# Fitting a minibinder to the helical face of Cmr5

The surface we are looking at is a helical patch on Cmr5, an archaeal protein associated with the CRISPR type III-B/RAMP module. It offered a 94-residue minibinder a hydrophobic centre, bordered by positive charges and polar side chains.

The target: MSENAPITRQQERAQKAYKCISPRTKDANGQEIKNDKDNEEYNQLAKRFPALVHNCGLAQALAFVQAKEKDVNIGKAYLSNLSDVMGLKKDEDLGNIIRTAELRDYQRLTREAIESATWLKRYSEALLEKD

The starting binder: SPELTLLAHIEFGMIFIKVLMSADDEAFERATEIMKENNSNYDGKPFTEEVMQAFTNLFNQVIPLIDPEIAKELRKEFEEYLKKMSKLLARDNQ

Folding the sequences together gives this model.
């Protein structure tokens, strides 16, 4: 059984993004969720985040999501999903990594974040968009 | 100064993201087009009167695209930003 066949970095991002988003379509009983307000909010964030990073900067986009999440699970969920698709380990904090990164690492992380967020955007639009 | 430049870009970016995230889908798309058309260079250019004017022009072009009630609050925030940065820039030029 060769489940270990090489995959591209993009295929890996796509697989992780799908795994992050697809559970949002089902409730605890496996039934399709309809008209979910949390999913609407997630989708609005996910489909815009790549543009926020590209136009405004990674640090600024991350700070915005963190600042707007006083009692909102959506911001935390999105950042967790982004970190996962980027390949960060469970004990790694993207915000802290960005705040302490040297310029070369910051630029690399920005590109990684845009690529990862683009896959989250694609699946969020495909699976969570209203009608 | 590098410190003023960093502060000016970060604080403008935070305000501008609030504007972008207050937009509906159509307005968000239009705002991105406006950014591309201006060829704005927000990536660490030294903060000068010219850059401050460019930020103001961009804000003024995008702010009408969002809900007027939310826009009112963000205009206040941007006015405070401009007052702060104008004072710091004047001191930086001395």

All structures here were computed, and each verdict reflects a prediction about the interface, not a measured affinity. Every round made substitutions in the best binder so far, which we will call the parent.

## 1. N39R

We began in the binder's second helix, where N39 had no steady target contact. Arginine was predicted to be advantageous and entered the parent. It hydrogen-bonded to target N55, perhaps thanks to its longer reach.

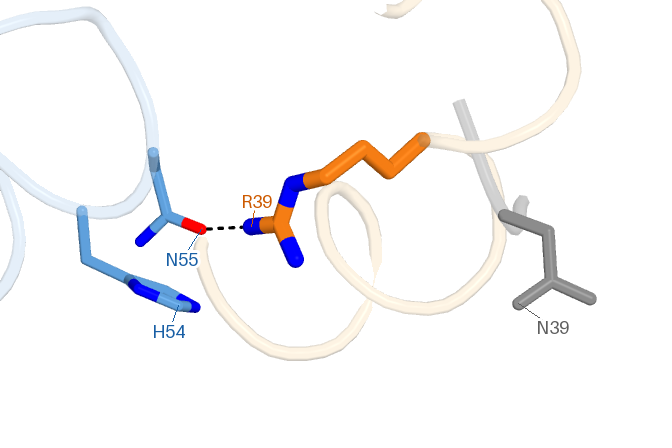
N39R beside target H54 and N55, with the old side chain gray, the new one orange and target residues blue. In every panel, a dashed line is a polar contact in that particular model; the description keeps to bonds found in a majority of the models.

## 2. D25W

Binder D25 formed salt bridges with target K47 and R48, though it lay near the target's like-charged E129. Tryptophan came out as damaging in the prediction. It rested against K47 and R48, but packing apparently could not replace charge pairing.

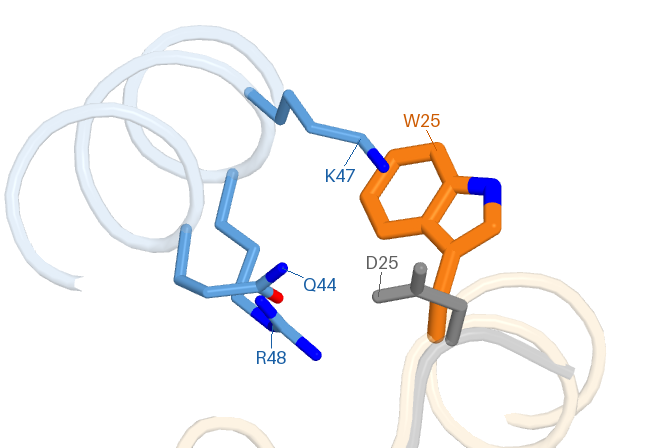
D25W with target Q44, K47 and R48.

## 3. T32H

T32, on the binder's second helix, only grazed target A51 and N55. This substitution was predicted to be damaging. Yet histidine packed against A51 and hydrogen-bonded to N55, while binder R39 gained a hydrogen bond to target H54. The contacts did not explain the result.

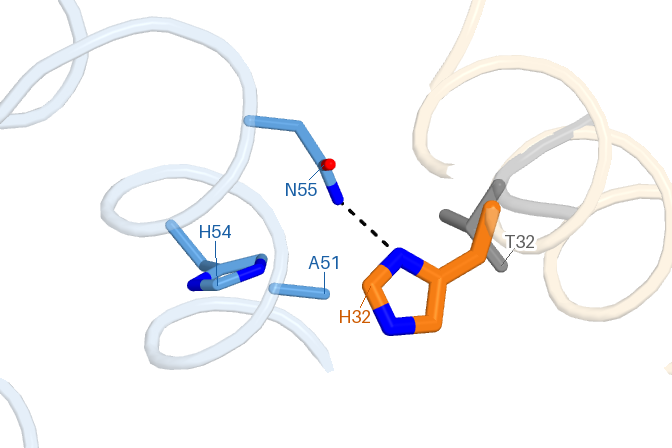
T32H near target A51, H54 and N55.

## 4. L20N/D25N

Asparagine replaced both binder L20, which leaned on target L52 from the first helix, and the salt-bridging D25. The predicted damage was severe, and no reliable pose emerged. Lost hydrophobic contact, lost charge or both could have been responsible.

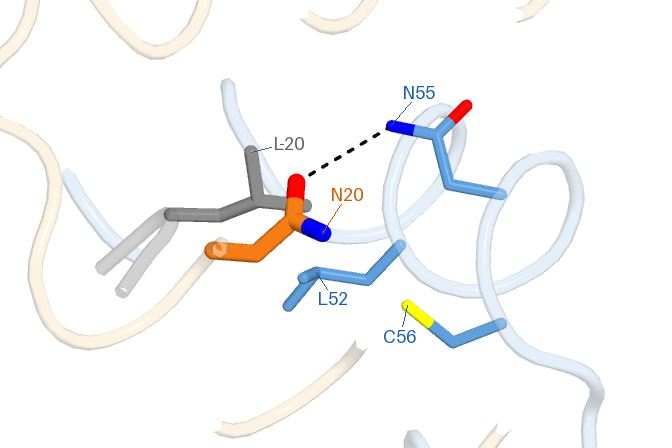
L20N alongside target L52, N55 and C56.

## 5. D25N/R39D

Here the binder's D25, partner of target K47 and R48, changed along with R39, which bonded to target N55. Together the substitutions were predicted to be very damaging. Placement became uncertain, possibly because both polar edges of the interface were disturbed.

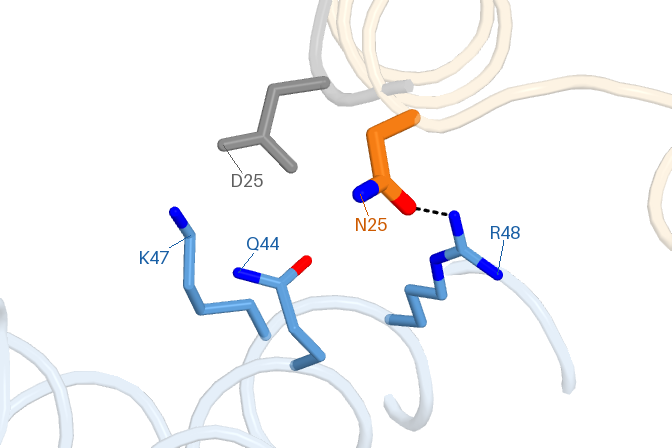
D25N facing target Q44, K47 and R48.

## 6. M14R/L20K

On the binder's first helix, M14 lay against target Q60 and A63, and L20 against target L52. The pair was computed to be highly damaging, with no dependable arrangement. Positive charges probably fitted poorly where nonpolar side chains had packed.

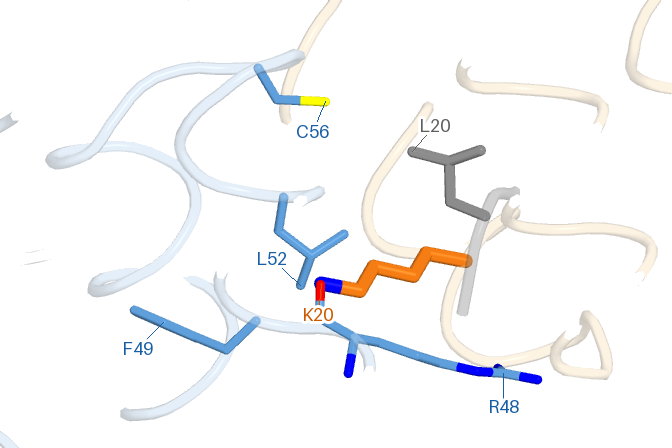
L20K laid onto the parent's pose, with target R48, F49, L52 and C56.

## 7. R39S

What about serine for binder R39, the hydrogen-bond partner of target N55? It was predicted to be tolerated, leaving things about level, and the parent kept arginine. Serine made no steady contact, while binder K18 now met target F64. The N55 bond therefore seemed dispensable, and may not explain the first round's gain.

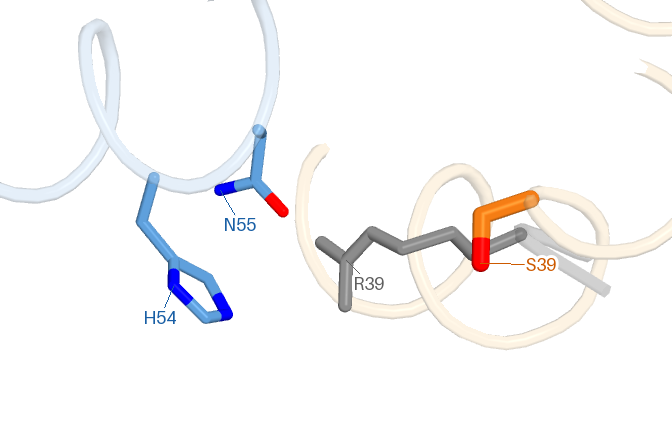
R39S next to target H54 and N55.

## 8. L20V/F28L

This round shrank binder L20, which touched target L52, and the second helix's F28, which covered target R48, A51 and L52. The change was predicted to be severely damaging. No convincing pose remained, suggesting that hydrophobic character alone was insufficient.

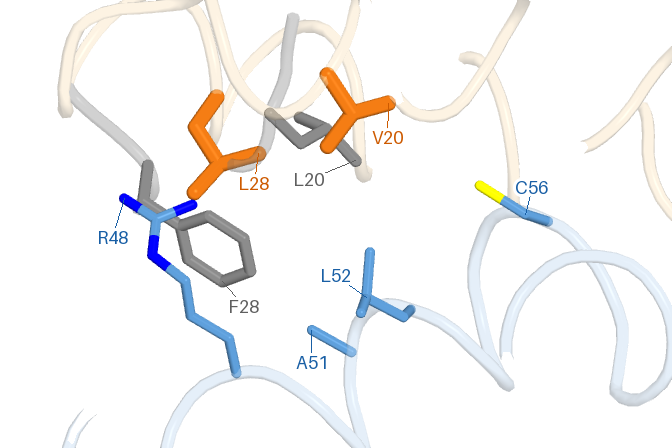
L20V/F28L among target R48, A51, L52 and C56.

## 9. F28Y

Tyrosine added just a hydroxyl to the binder ring lying over target R48, A51 and L52. The prediction was strongly damaging, and the binder could not be placed with confidence. The site may have lacked room or a bonding partner for that hydroxyl.

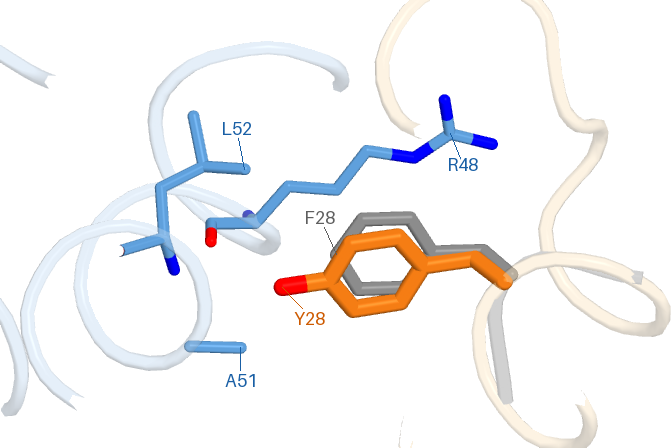
F28Y overlaid on the parent's pose, by target R48, A51 and L52.

## 10. T32Y

We returned to binder T32 and its light contact with target A51 and N55. Tyrosine was predicted to be very damaging and gave no trustworthy pose. Since histidine had also fared poorly, this position probably disfavored bulky rings.

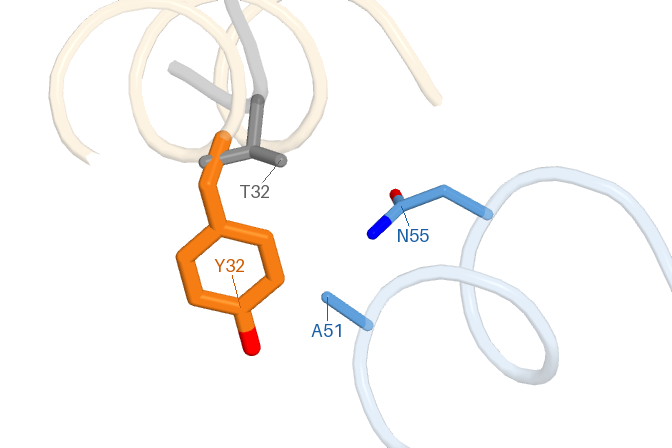
T32Y opposite target A51 and N55.

## 11. F28L

Now leucine alone replaced binder F28 over target R48, A51 and L52. Heavy damage was predicted, with the pose unresolved. This substitution thus sufficed without L20V, presumably because leucine could not reproduce the ring's broad, flat surface.

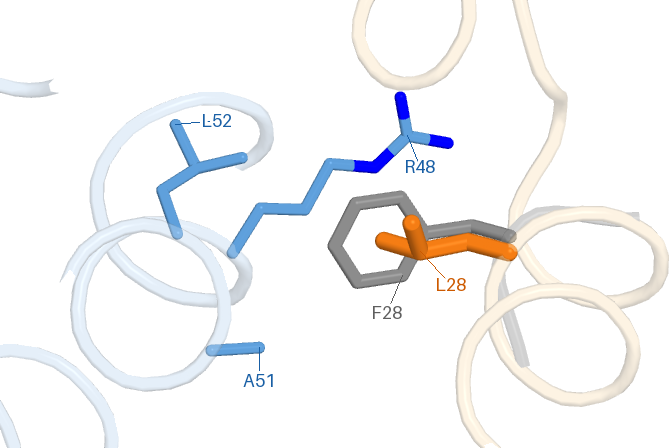
F28L set onto the parent's pose, with target R48, A51 and L52.

## 12. I17Y/F28E

I17, in the binder's first helix, nestled among target L52, C56, Q60 and F64, next to the patch under binder F28. Replacing both was predicted to be highly damaging. No clear pose emerged; crowding by tyrosine and burial of glutamate were both plausible causes.

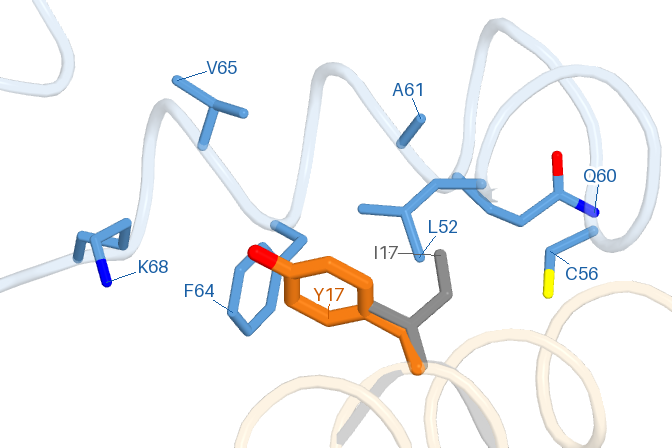
I17Y laid onto the parent's pose, amid target residues including L52, C56, Q60 and F64.

## 13. I17L/R39T

Binder I17, in that same cluster around target L52 and F64, became its isomer, while R39, bonded to target N55, became threonine. The computed effect was severely damaging, leaving the placement doubtful. Serine's acceptance at 39 cast suspicion on leucine's different branching, but neither substitution was tested alone.

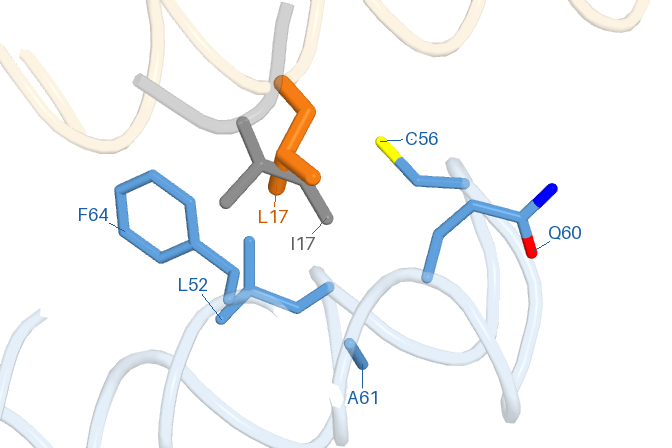
I17L surrounded by target L52, C56, Q60, A61 and F64.

## 14. D24Q/K36E

The binder's loop residue D24 made a backbone hydrogen bond to target R48, whereas K36, in its second helix, had no steady contact. This pair was predicted to be advantageous and was carried forward.

Q24 only brushed R48, but E36 hydrogen-bonded to target H54. Binder R39 also bonded to and packed against H54, and binder I17 reached target A61. Engaging the histidine may have outweighed the loss at the loop, though the substitutions were not separated.

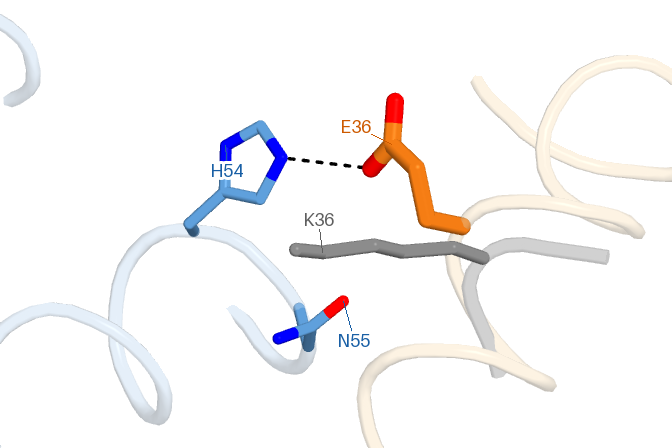
K36E near target H54 and N55.

## 15. I10G/Q24D

Both binder residues made only glancing contact: I10, on the first helix, with target Q60, and Q24 with target R48. The prediction was advantageous, giving us a new parent.

Glycine still only skimmed Q60, D24 recovered its backbone bond to R48, and binder I17 gained packing against target L52. The restored loop bond was a plausible contributor, but glycine's share remained unknown.

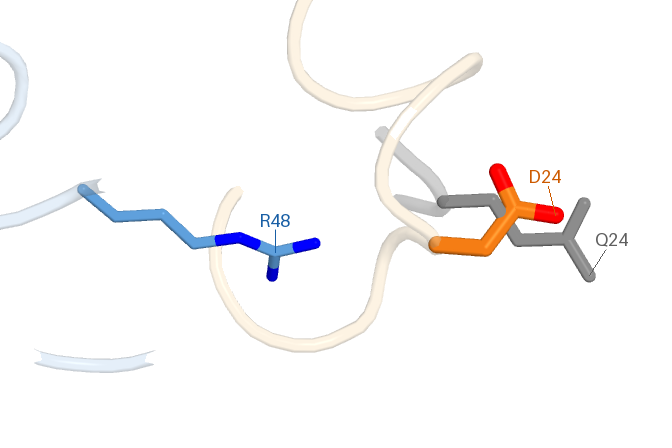
Q24D beside target R48.

## 16. G10N/F28M

In this parent, binder G10 scarcely met target Q60, and F28 rested on target R48 and A51. The substitutions were predicted to be very damaging, and no reliable pose was found. Losing the ring would fit earlier rounds, although asparagine might have contributed.

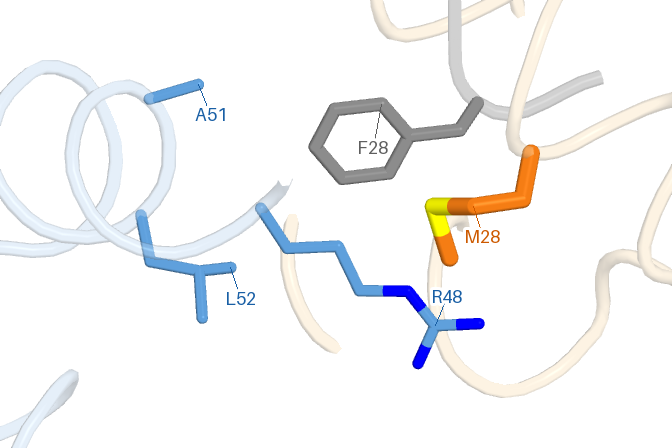
F28M with target R48, A51 and L52.

## 17. D25G

Glycine removed the binder side chain that paired with target K47 and R48. The predicted damage was large. G25 hardly reached R48, and binder D24 lost its backbone bond to that residue. Aspartate likely supplied charge attraction and helped position the neighboring loop.

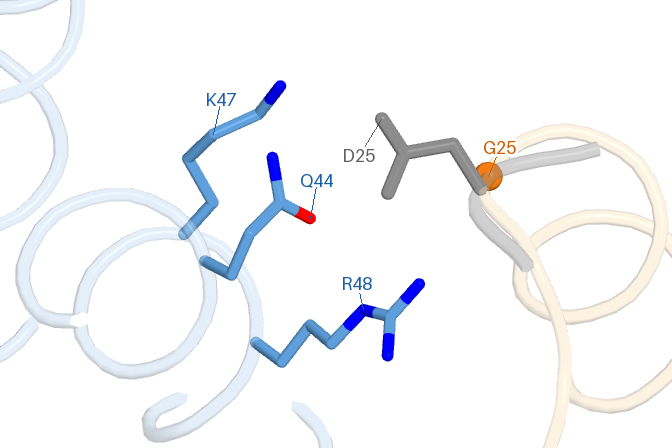
D25G across from target Q44, K47 and R48.

## 18. L20K/A23W

Binder L20 sat against target L52, while A23, in the binder's loop, made a backbone hydrogen bond to target R48. This combination was predicted to be strongly damaging and yielded no credible pose. A buried charge, a crowded loop or both might explain it.

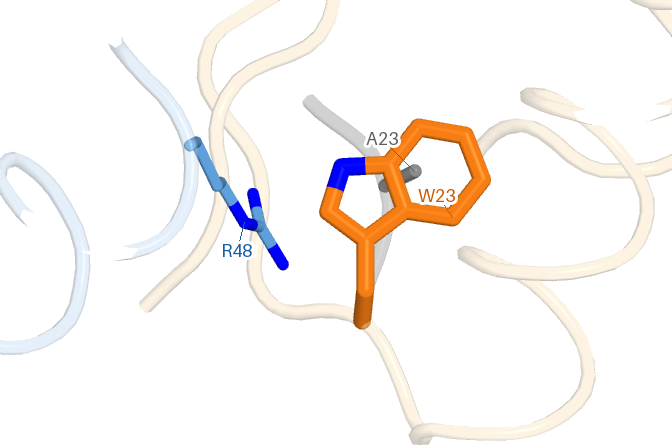
A23W overlaid on the parent's pose, near target R48.

## What this surface wants

The best design came from round 15. It differed from the start by I10G/K36E/N39R and was predicted to be far better, with a confidently modelled interface.

Its sequence: SPELTLLAHGEFGMIFIKVLMSADDEAFERATEIMEENRSNYDGKPFTEEVMQAFTNLFNQVIPLIDPEIAKELRKEFEEYLKKMSKLLARDNQ

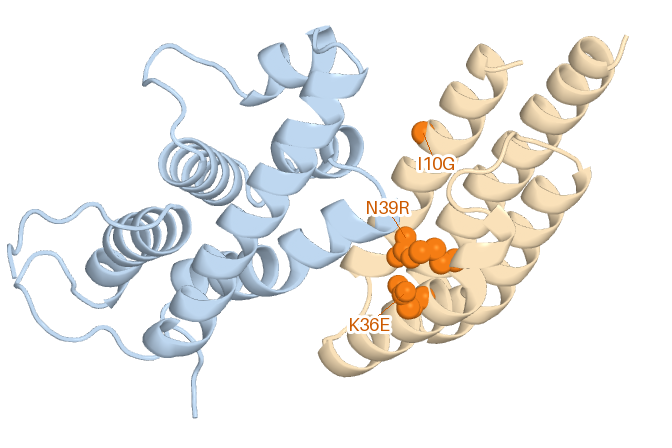
The final complex, with the target pale blue, the binder pale orange and the changes from the start as orange spheres.

So what did the predictions favor? At the centre, they favored closely fitting nonpolar side chains. The binder's M14, F16, I17, L20 and M21 covered the patch formed by target L52, C56, Q60, A61, A63 and F64. Binder positions 14, 17 and 20 changed only in paired substitutions, and 16 and 21 never changed, so their individual needs remained less certain. The case for phenylalanine at 28, over target R48 and A51, was firmer, since even tyrosine or leucine alone was very damaging.

At the basic edge, they favored aspartate at binder position 25 facing target K47 and R48, with backbone bonds from binder A23 and D24. By target H54 and N55, the favored design carried E36 and R39, although serine had been tolerated at 39 in an earlier parent.

The predictions argued against putting charged or polar groups into the hydrophobic centre, reshaping the binder's F28, removing its charge at 25, or placing a bulky ring at 32.